Scientist: The target is a transposase from Actinomycetes: MAVEFVGIDPSTDRDHCPTVWVDPDAQEILFQGWNPRPETQADCEGTSPANGPVPDNEAIVRLPARMVPMIREACDAIERAQLR

The starting antibody Fv, numbered sequentially along each chain, is: VH: QVQLQESGPGLVKPSETLSLTCTVSGGSLIGKHVSWGWIRQPPGKGLEWIGSIVLGEITEYNPSLKSRVTISVDTSKNQFSLKMNSMTAADTAVYYCARRELDIFRLLGRLDVELKVYWGQGTLVTVSS VL: QSALTQPPSVSGAPGQRVAISCTGSSADVELKASVHWYQQLPRTAPKLLIYGSDLRPSGVPDRFSGSQSGTSASLVITGLQPEDEADYFCQSLDIDENAQVFGTGTKVTVL

Predicted starting complex, target first:
């Protein structure tokens, strides 16, 4: 099994829920989050050193601060999964 | 099994600060998919969310109240608290504390959730001039 | 911020079906998060009745059902009984403001 569940937004439930997974084989953390508001999208694009607008194969997502502990848990899990 | 008990003054003078405490028994205050909230209900009216705290540290507030509300936790006493500054007659209400818990389980090989919400009895706070 | 809109009251005879709507406070505003429903009997704290738009917690009779589509959600009570006389509130998350929002409340009267 490639994708491992870490945590889900405690303020939502089954639907439309920010969620965090890890994929140790791919060495990735996966996020489900809300779409940014247009002004947030613009602010991110305006403050990034990356060139140009966010391309179609990339996305910005919003995760509320209450997801931080689960993001931290995912970071720890990926670090533990690294070989030597 | 989880029980919540609100405590604090029933009467607050205008412009003063309300302090309420919710004491939790039968469960841990800290949990990955647990949040603790304060909700109020003016007499004869509807419910209004005041704010919540997650994992004892991450607070969220109703934007219309944020400037005068503080929620905090004391894990050694298994309590969480509400402070609300600058009280007015419009703040007269029954104040509830609540625990919101997502119970995550497997059913037929899939992850699923059940939401559980536990409420205190509520405490009436009157703002009297 | 703004409360979700519900009718102030609905009524029905025992055995009848009643429905309660829950809509965004602004016209055309989509409900972007799941809607939950609470029952509040007189002088008691609210009780979770429906969560995730259409799921019943353990112990809630199957005559209570929920649904959600686009800009509105609905709570339906079939086989209405005298003990169903209560206030009913919807609740959702305003994901733009990251704020919990309750509905204005509906009093169900059993005739």
């Amino acid at each position: 099994m490639a994708v491992e569940f870490v945590g889900i937004d405690p303020s939502t439930d089954r639907d439309h829920c920010p969620t965090v997974w890890v994929d140790p084989d791919a060495q990735e953390i996966l996020f489900q989050g809300w779409n940014p508001r247009p002004e947030t999208q613009a602010d991110c694009e305006g403050t990034s050193p990356a060139n140009g607008p966010v391309p179609d194969n990339e996305a910005i997502v919003r995760l509320p601060a209450r997801m931080v502990p689960m993001i931290r848990e995912a970071c720890d899990a990926i670090e533990r999964a690294q070989l030597r | 099994q989880v029980q919540l008990q609100e405590s604090g003054p029933g009467l607050v003078k205008p412009s003063e600060t309300l302090s309420l405490t919710c004491t939790v028994s039968g469960g841990s205050l800290i949990g990955k998919h647990v949040s603790w909230g304060w909700i109020r209900q003016p007499p004869g009216k509807g419910l209004e969310w005041i704010g919540s705290i997650v994992l004892g540290e991450i607070t969220e507030y109703n934007p219309s109240l944020k400037s005068r509300v503080t929620i905090s936790v004391d894990t050694s006493k298994n309590q969480f608290s509400l402070k609300m500054n600058s009280m007015t007659a419009a703040d007269t209400a029954v104040y509830y504390c609540a625990r919101r818990e997502l119970d995550i389980f497997r059913l037929l090989g899939r992850l699923d959730v059940e939401l559980k919400v536990y409420w205190g009895q509520g405490t009436l706070v009157t703002v009297s001039s | 911020q703004s409360a979700l809109t519900q009718p102030p009251s609905v009524s029905g005879a025992p055995g009848q079906r009643v429905a309660i709507s829950c809509t965004g406070s602004s016209a055309d505003v989509e409900l972007k998060a799941s809607v939950h429903w609470y029952q509040q009997l007189p002088r008691t704290a609210p009780k979770l009745l429906i969560y995730g738009s259409d799921l019943r917690p353990s112990g809630v009779p199957d005559r209570f059902s929920g649904s959600q589509s686009g800009t509105s959600a609905s709570l339906v009570i079939t086989g209405l009984q005298p003990e169903d006389e209560a206030d009913y509130f919807c609740q959702s998350l305003d994901i733009d403001e990251n704020a919990q929002v309750f509905g204005t409340g509906t009093k169900v009267t059993v005739l």

Colleague: Every structure and binding outcome here is predicted, and none is measured.

Scientist: What does heavy-chain V34→G do, together with light-chain S34→Q, Y51→K and I95→D?

Colleague: Predicted affinity decreases. Originally, light-chain S34 hydrogen-bonds to target D13 and I95 rests against target W34, while the other two replaced residues only graze the target. The variant cannot be placed reliably, so the cause is unclear. The starting design remains the incumbent, our best so far.

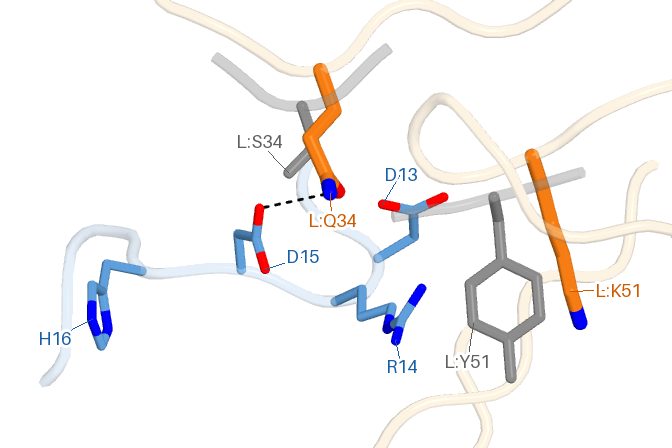
Light-chain S34→Q and Y51→K near target D13 to H16, with old side chains gray, new ones orange and target residues blue. Only one of the repeated predictions is pictured each time, with dashes for its possible hydrogen bonds; some don't hold up in repeat predictions, and the text doesn't count them.

Scientist: What about heavy-chain R100→T with light-chain I95→V?

Colleague: Predicted affinity holds steady, so the incumbent stays. In CDR-H3, R100 hydrogen-bonds to the target backbone at P10, S11 and T12, whereas threonine just brushes P10. Light-chain V95 preserves the packing on target W34 and the backbone hydrogen bond to target R62.

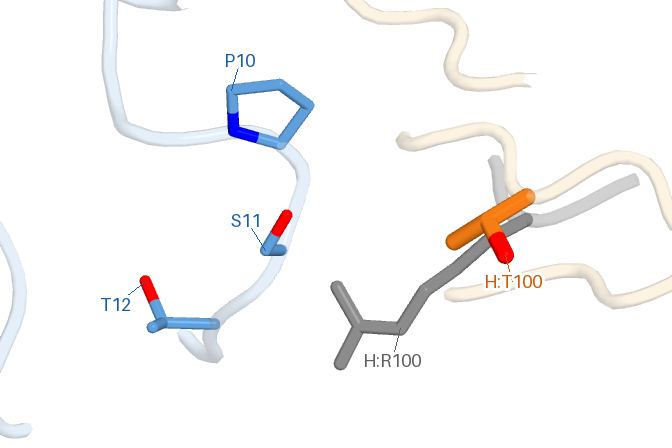
Heavy-chain R100→T beside target P10, S11 and T12.

Scientist: And heavy-chain R100→L with light-chain I95→T?

Colleague: Again the model sees little difference, and neither is kept. Leucine makes no lasting contact, while threonine retains isoleucine's interactions. Both steps suggest that heavy-chain R100 is dispensable despite its hydrogen bonds.

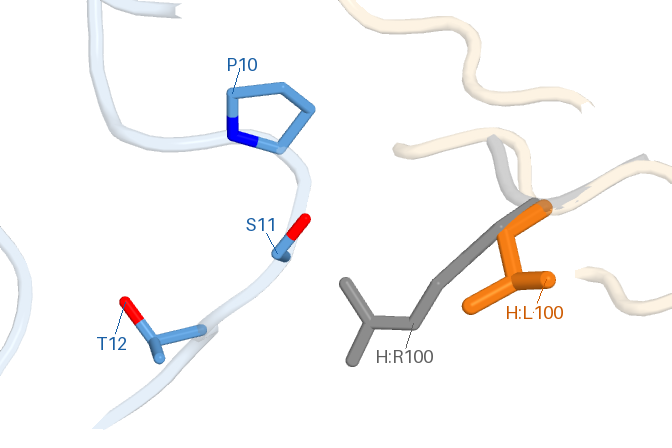
Heavy-chain R100→L beside target P10, S11 and T12.

Scientist: Suppose we combine heavy-chain H33→V and V34→E with light-chain G52→D and I95→W.

Colleague: That design is less likely to bind, by the model, and is dropped. In the incumbent, heavy-chain H33 hydrogen-bonds to the backbone of target I8, and light-chain G52's backbone bonds to target D13. Losing histidine, adding acids or crowding target W34 could each hurt, but there is no dependable structure to tell.

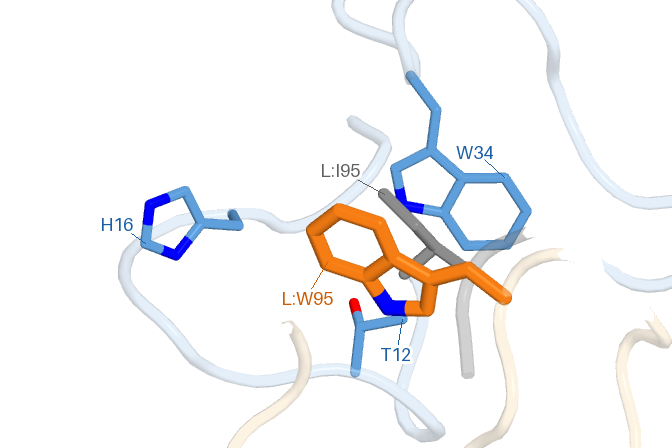
Light-chain I95→W near target T12, H16 and W34.

Scientist: How do heavy-chain E60→H and D112→E fare with light-chain Y51→D and D96→R?

Colleague: They lower predicted affinity and are discarded. The new arrangement is uncertain, but charge may matter: heavy-chain E60 normally pairs with target R66, and the light-chain substitutions could put an acid near target D13 and an arginine near target R37.

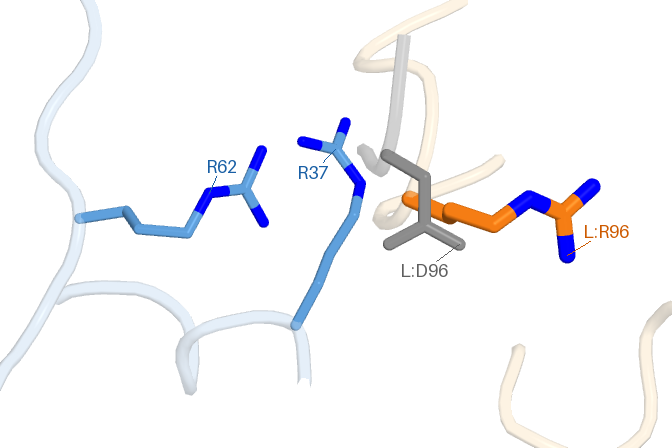
Light-chain D96→R near target R37 and R62.

Scientist: What does light-chain G52→P do alone?

Colleague: It leaves predicted affinity about level and is not adopted. This CDR-L2 position trades a backbone hydrogen bond to target D13 for packing against it. Proline has no amide hydrogen to donate, but its ring may compensate.

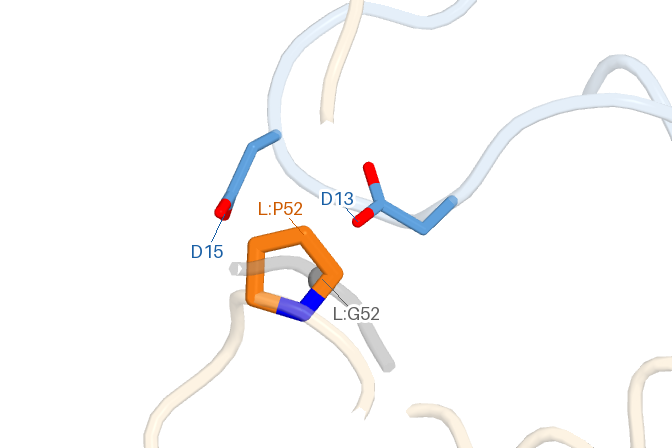
Light-chain G52→P beside target D13 and D15.

Scientist: And heavy-chain V54→T, in CDR-H2?

Colleague: Predicted affinity increases, making this the incumbent. Valine touches target P10 and R66, while threonine retains only R66. A similarly sized but more polar side chain may suit that charged neighbor, though the contacts alone don't explain the gain.

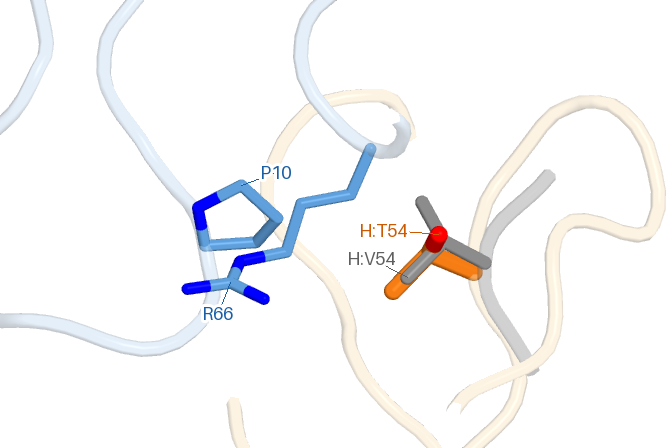
Heavy-chain V54→T beside target P10 and R66.

Scientist: What happens if we add light-chain L55→E?

Colleague: Binding is about as likely as before, by the model, so leucine stays. Glutamate still lies against target R14 and adds a salt bridge to it. The cost of stripping water from both charges may cancel the benefit.

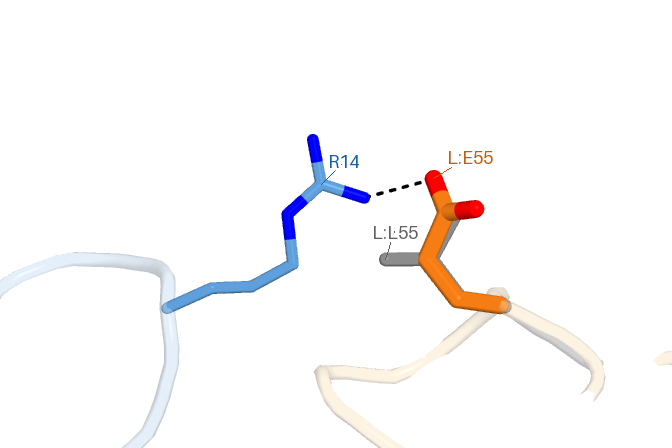
Light-chain L55→E beside target R14.

Scientist: Take heavy-chain I30→L with light-chain Y51→R, G52→P and P57→A.

Colleague: Together they increase predicted affinity, and all four enter the incumbent. Light-chain framework residue Y51 hardly reaches target D13, but arginine forms a salt bridge with it, despite sitting near the target's positive R14. P52 nestles against target D13 and D15. The other two positions make no stable contact before or after. The salt bridge is a plausible contributor, but this step doesn't isolate it.

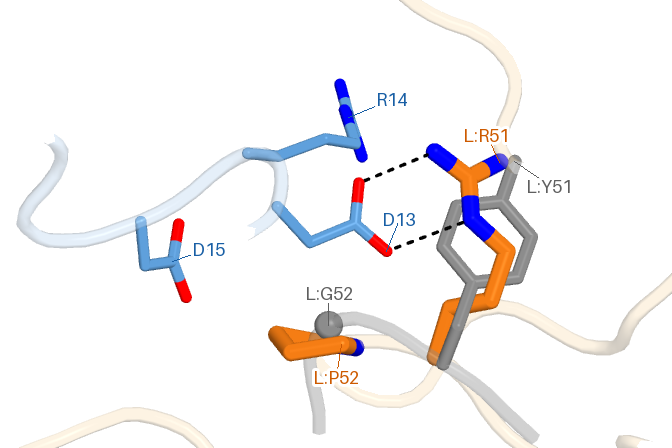
Light-chain G52→P and Y51→R near target D13, R14 and D15.

Scientist: What about heavy-chain H33→F, I58→L, I104→F and L111→I?

Colleague: Predicted affinity decreases sharply, so the incumbent stands. H33 packs against target F5 and I8 and bonds to the I8 backbone. Phenylalanine cannot make that bond and meets target G7 and M70 instead. L58 only skims the target helix, and I111 loses target F5, although F104 adds target I8. Several losses may share the blame.

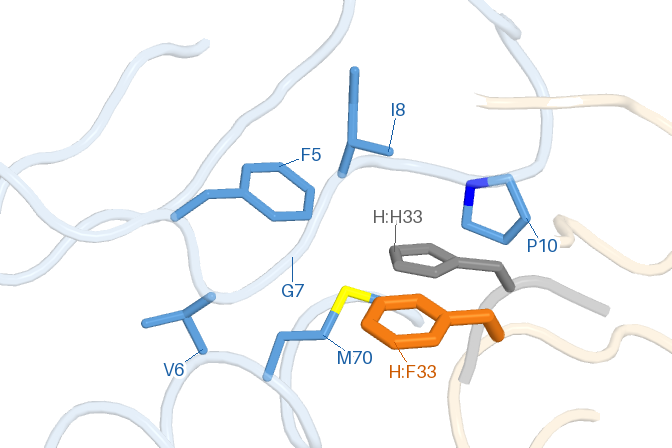
Heavy-chain H33→F near target F5 to I8, P10 and M70.

Scientist: And heavy-chain H33→I with L55→M?

Colleague: By the model, this is far less likely to bind, and it is rejected. Methionine keeps leucine's contact with target P69. Isoleucine, however, leaves the target strand for P10 and M70, and neighboring heavy-chain K32 loses its hold on target V6, M70 and E73. I suspect H33 positions CDR-H1, though it is never changed alone.

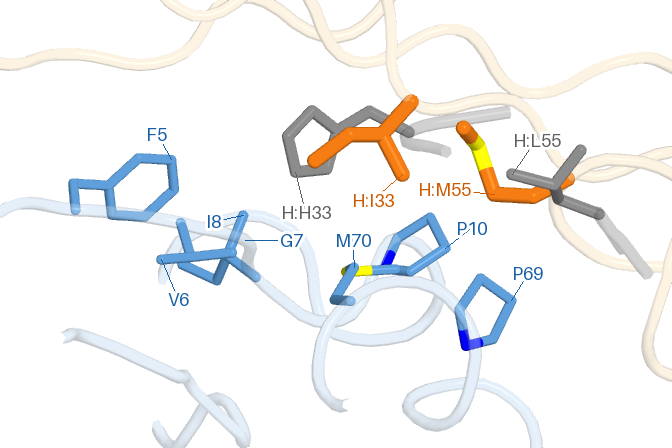
Heavy-chain H33→I and L55→M near target F5 to I8, P10, P69 and M70.

Scientist: What does heavy-chain K32→N do by itself?

Colleague: It decreases predicted affinity, so lysine remains. Asparagine still touches target M70, but the salt bridge to target E73 becomes a hydrogen bond, and the bond to the target's V6 backbone disappears. Lysine's length and charge probably let it engage both strand and helix.

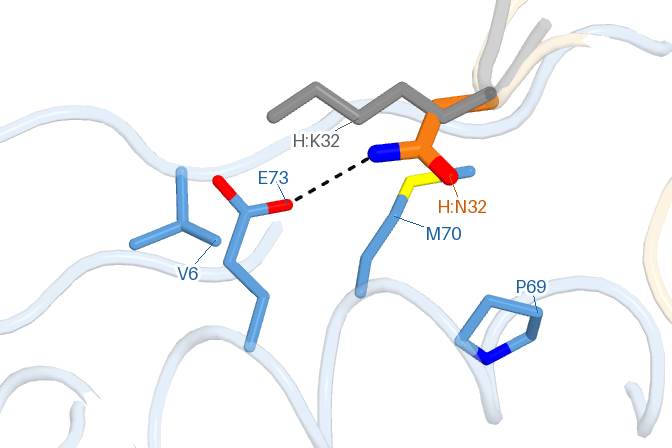
Heavy-chain K32→N near target V6, P69, M70 and E73.

Scientist: How about heavy-chain W36→N, also in CDR-H1?

Colleague: The model makes this more likely to bind, and it becomes the incumbent. Neither residue consistently touches the target. Light-chain R51 gains packing against target R14, so the effect may be indirect, but the contacts offer no clear explanation.

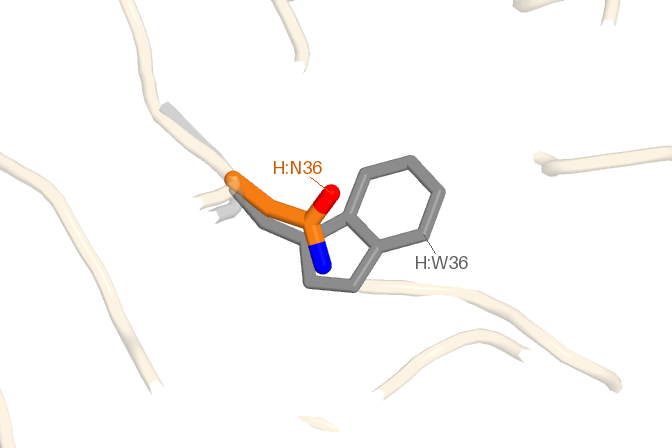
Heavy-chain W36→N, with no target residue close enough to draw.

Scientist: And heavy-chain E60→A?

Colleague: Predicted affinity is essentially unchanged, and glutamate is retained. Alanine gives up CDR-H2's salt bridge to target R66 and scarcely reaches that residue, suggesting the bridge contributes little overall.

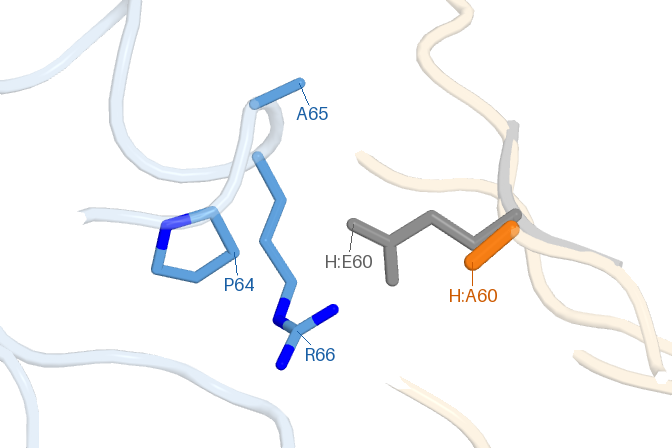
Heavy-chain E60→A near target P64, A65 and R66.

Scientist: What comes of heavy-chain I58→F with light-chain N98→D?

Colleague: Predicted affinity increases, and both are kept. Phenylalanine still covers target A65 and R66 but contacts V68 in place of P69. In CDR-L3, aspartate stays against target W34 and turns a hydrogen bond with target R66 into a salt bridge. Elsewhere, light-chain D54 gains a bridge to target R14. The broad ring, the new charge or both could be responsible.

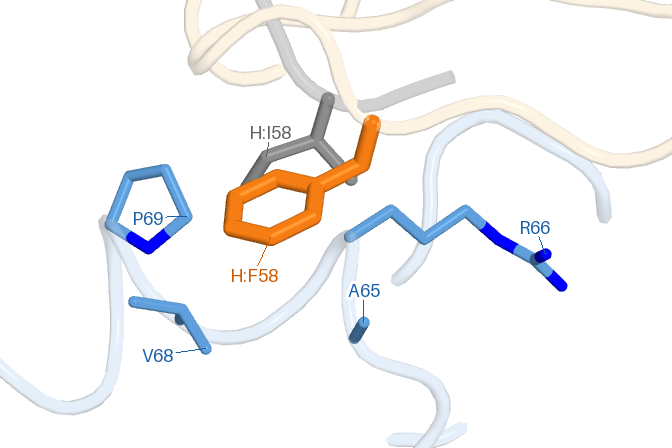
Heavy-chain I58→F beside target A65, R66, V68 and P69.

Scientist: Which design is best overall?

Colleague: The current incumbent, whose predicted affinity is far above the starting design's and whose interface is confidently modelled. It carries heavy-chain I30→L, W36→N, V54→T and I58→F, plus light-chain Y51→R, G52→P, P57→A and N98→D.

Its sequence is: VH: QVQLQESGPGLVKPSETLSLTCTVSGGSLLGKHVSNGWIRQPPGKGLEWIGSITLGEFTEYNPSLKSRVTISVDTSKNQFSLKMNSMTAADTAVYYCARRELDIFRLLGRLDVELKVYWGQGTLVTVSS VL: QSALTQPPSVSGAPGQRVAISCTGSSADVELKASVHWYQQLPRTAPKLLIRPSDLRASGVPDRFSGSQSGTSASLVITGLQPEDEADYFCQSLDIDEDAQVFGTGTKVTVL

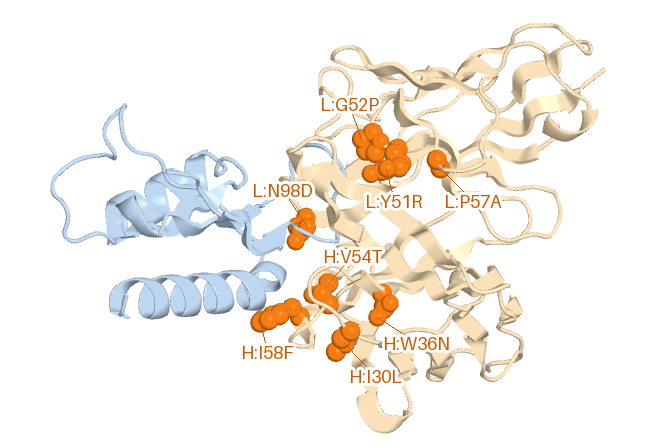
The final complex, with the target pale blue, the binder pale orange and side chains that differ from the start as orange spheres.

Scientist: So what does this target want from a binder?

Colleague: Along the target's F5 to I8 strand, the predictions favor side chains that hydrogen-bond to its backbone: histidine at heavy-chain 33 and lysine at 32, which also pairs with target E73. Hydrophobic heavy-chain I104 and L111 cover target F5.

Around target R66, they favor a small polar threonine at heavy-chain 54 and, as a pair, an aromatic at heavy-chain 58 with an acid at light-chain 98. Target D13 appears well served by arginine and proline at light-chain 51 and 52, though these arrive within a larger set. Away from direct contact, asparagine is preferred to tryptophan at heavy-chain 36.

The predictions argue against trading away heavy-chain K32's reach and charge and, less directly, against hydrophobic replacements for heavy-chain H33. They also caution against valuing every polar contact equally: designs that lose those of heavy-chain R100 or E60, or add a salt bridge at light-chain 55, have about the same predicted affinity.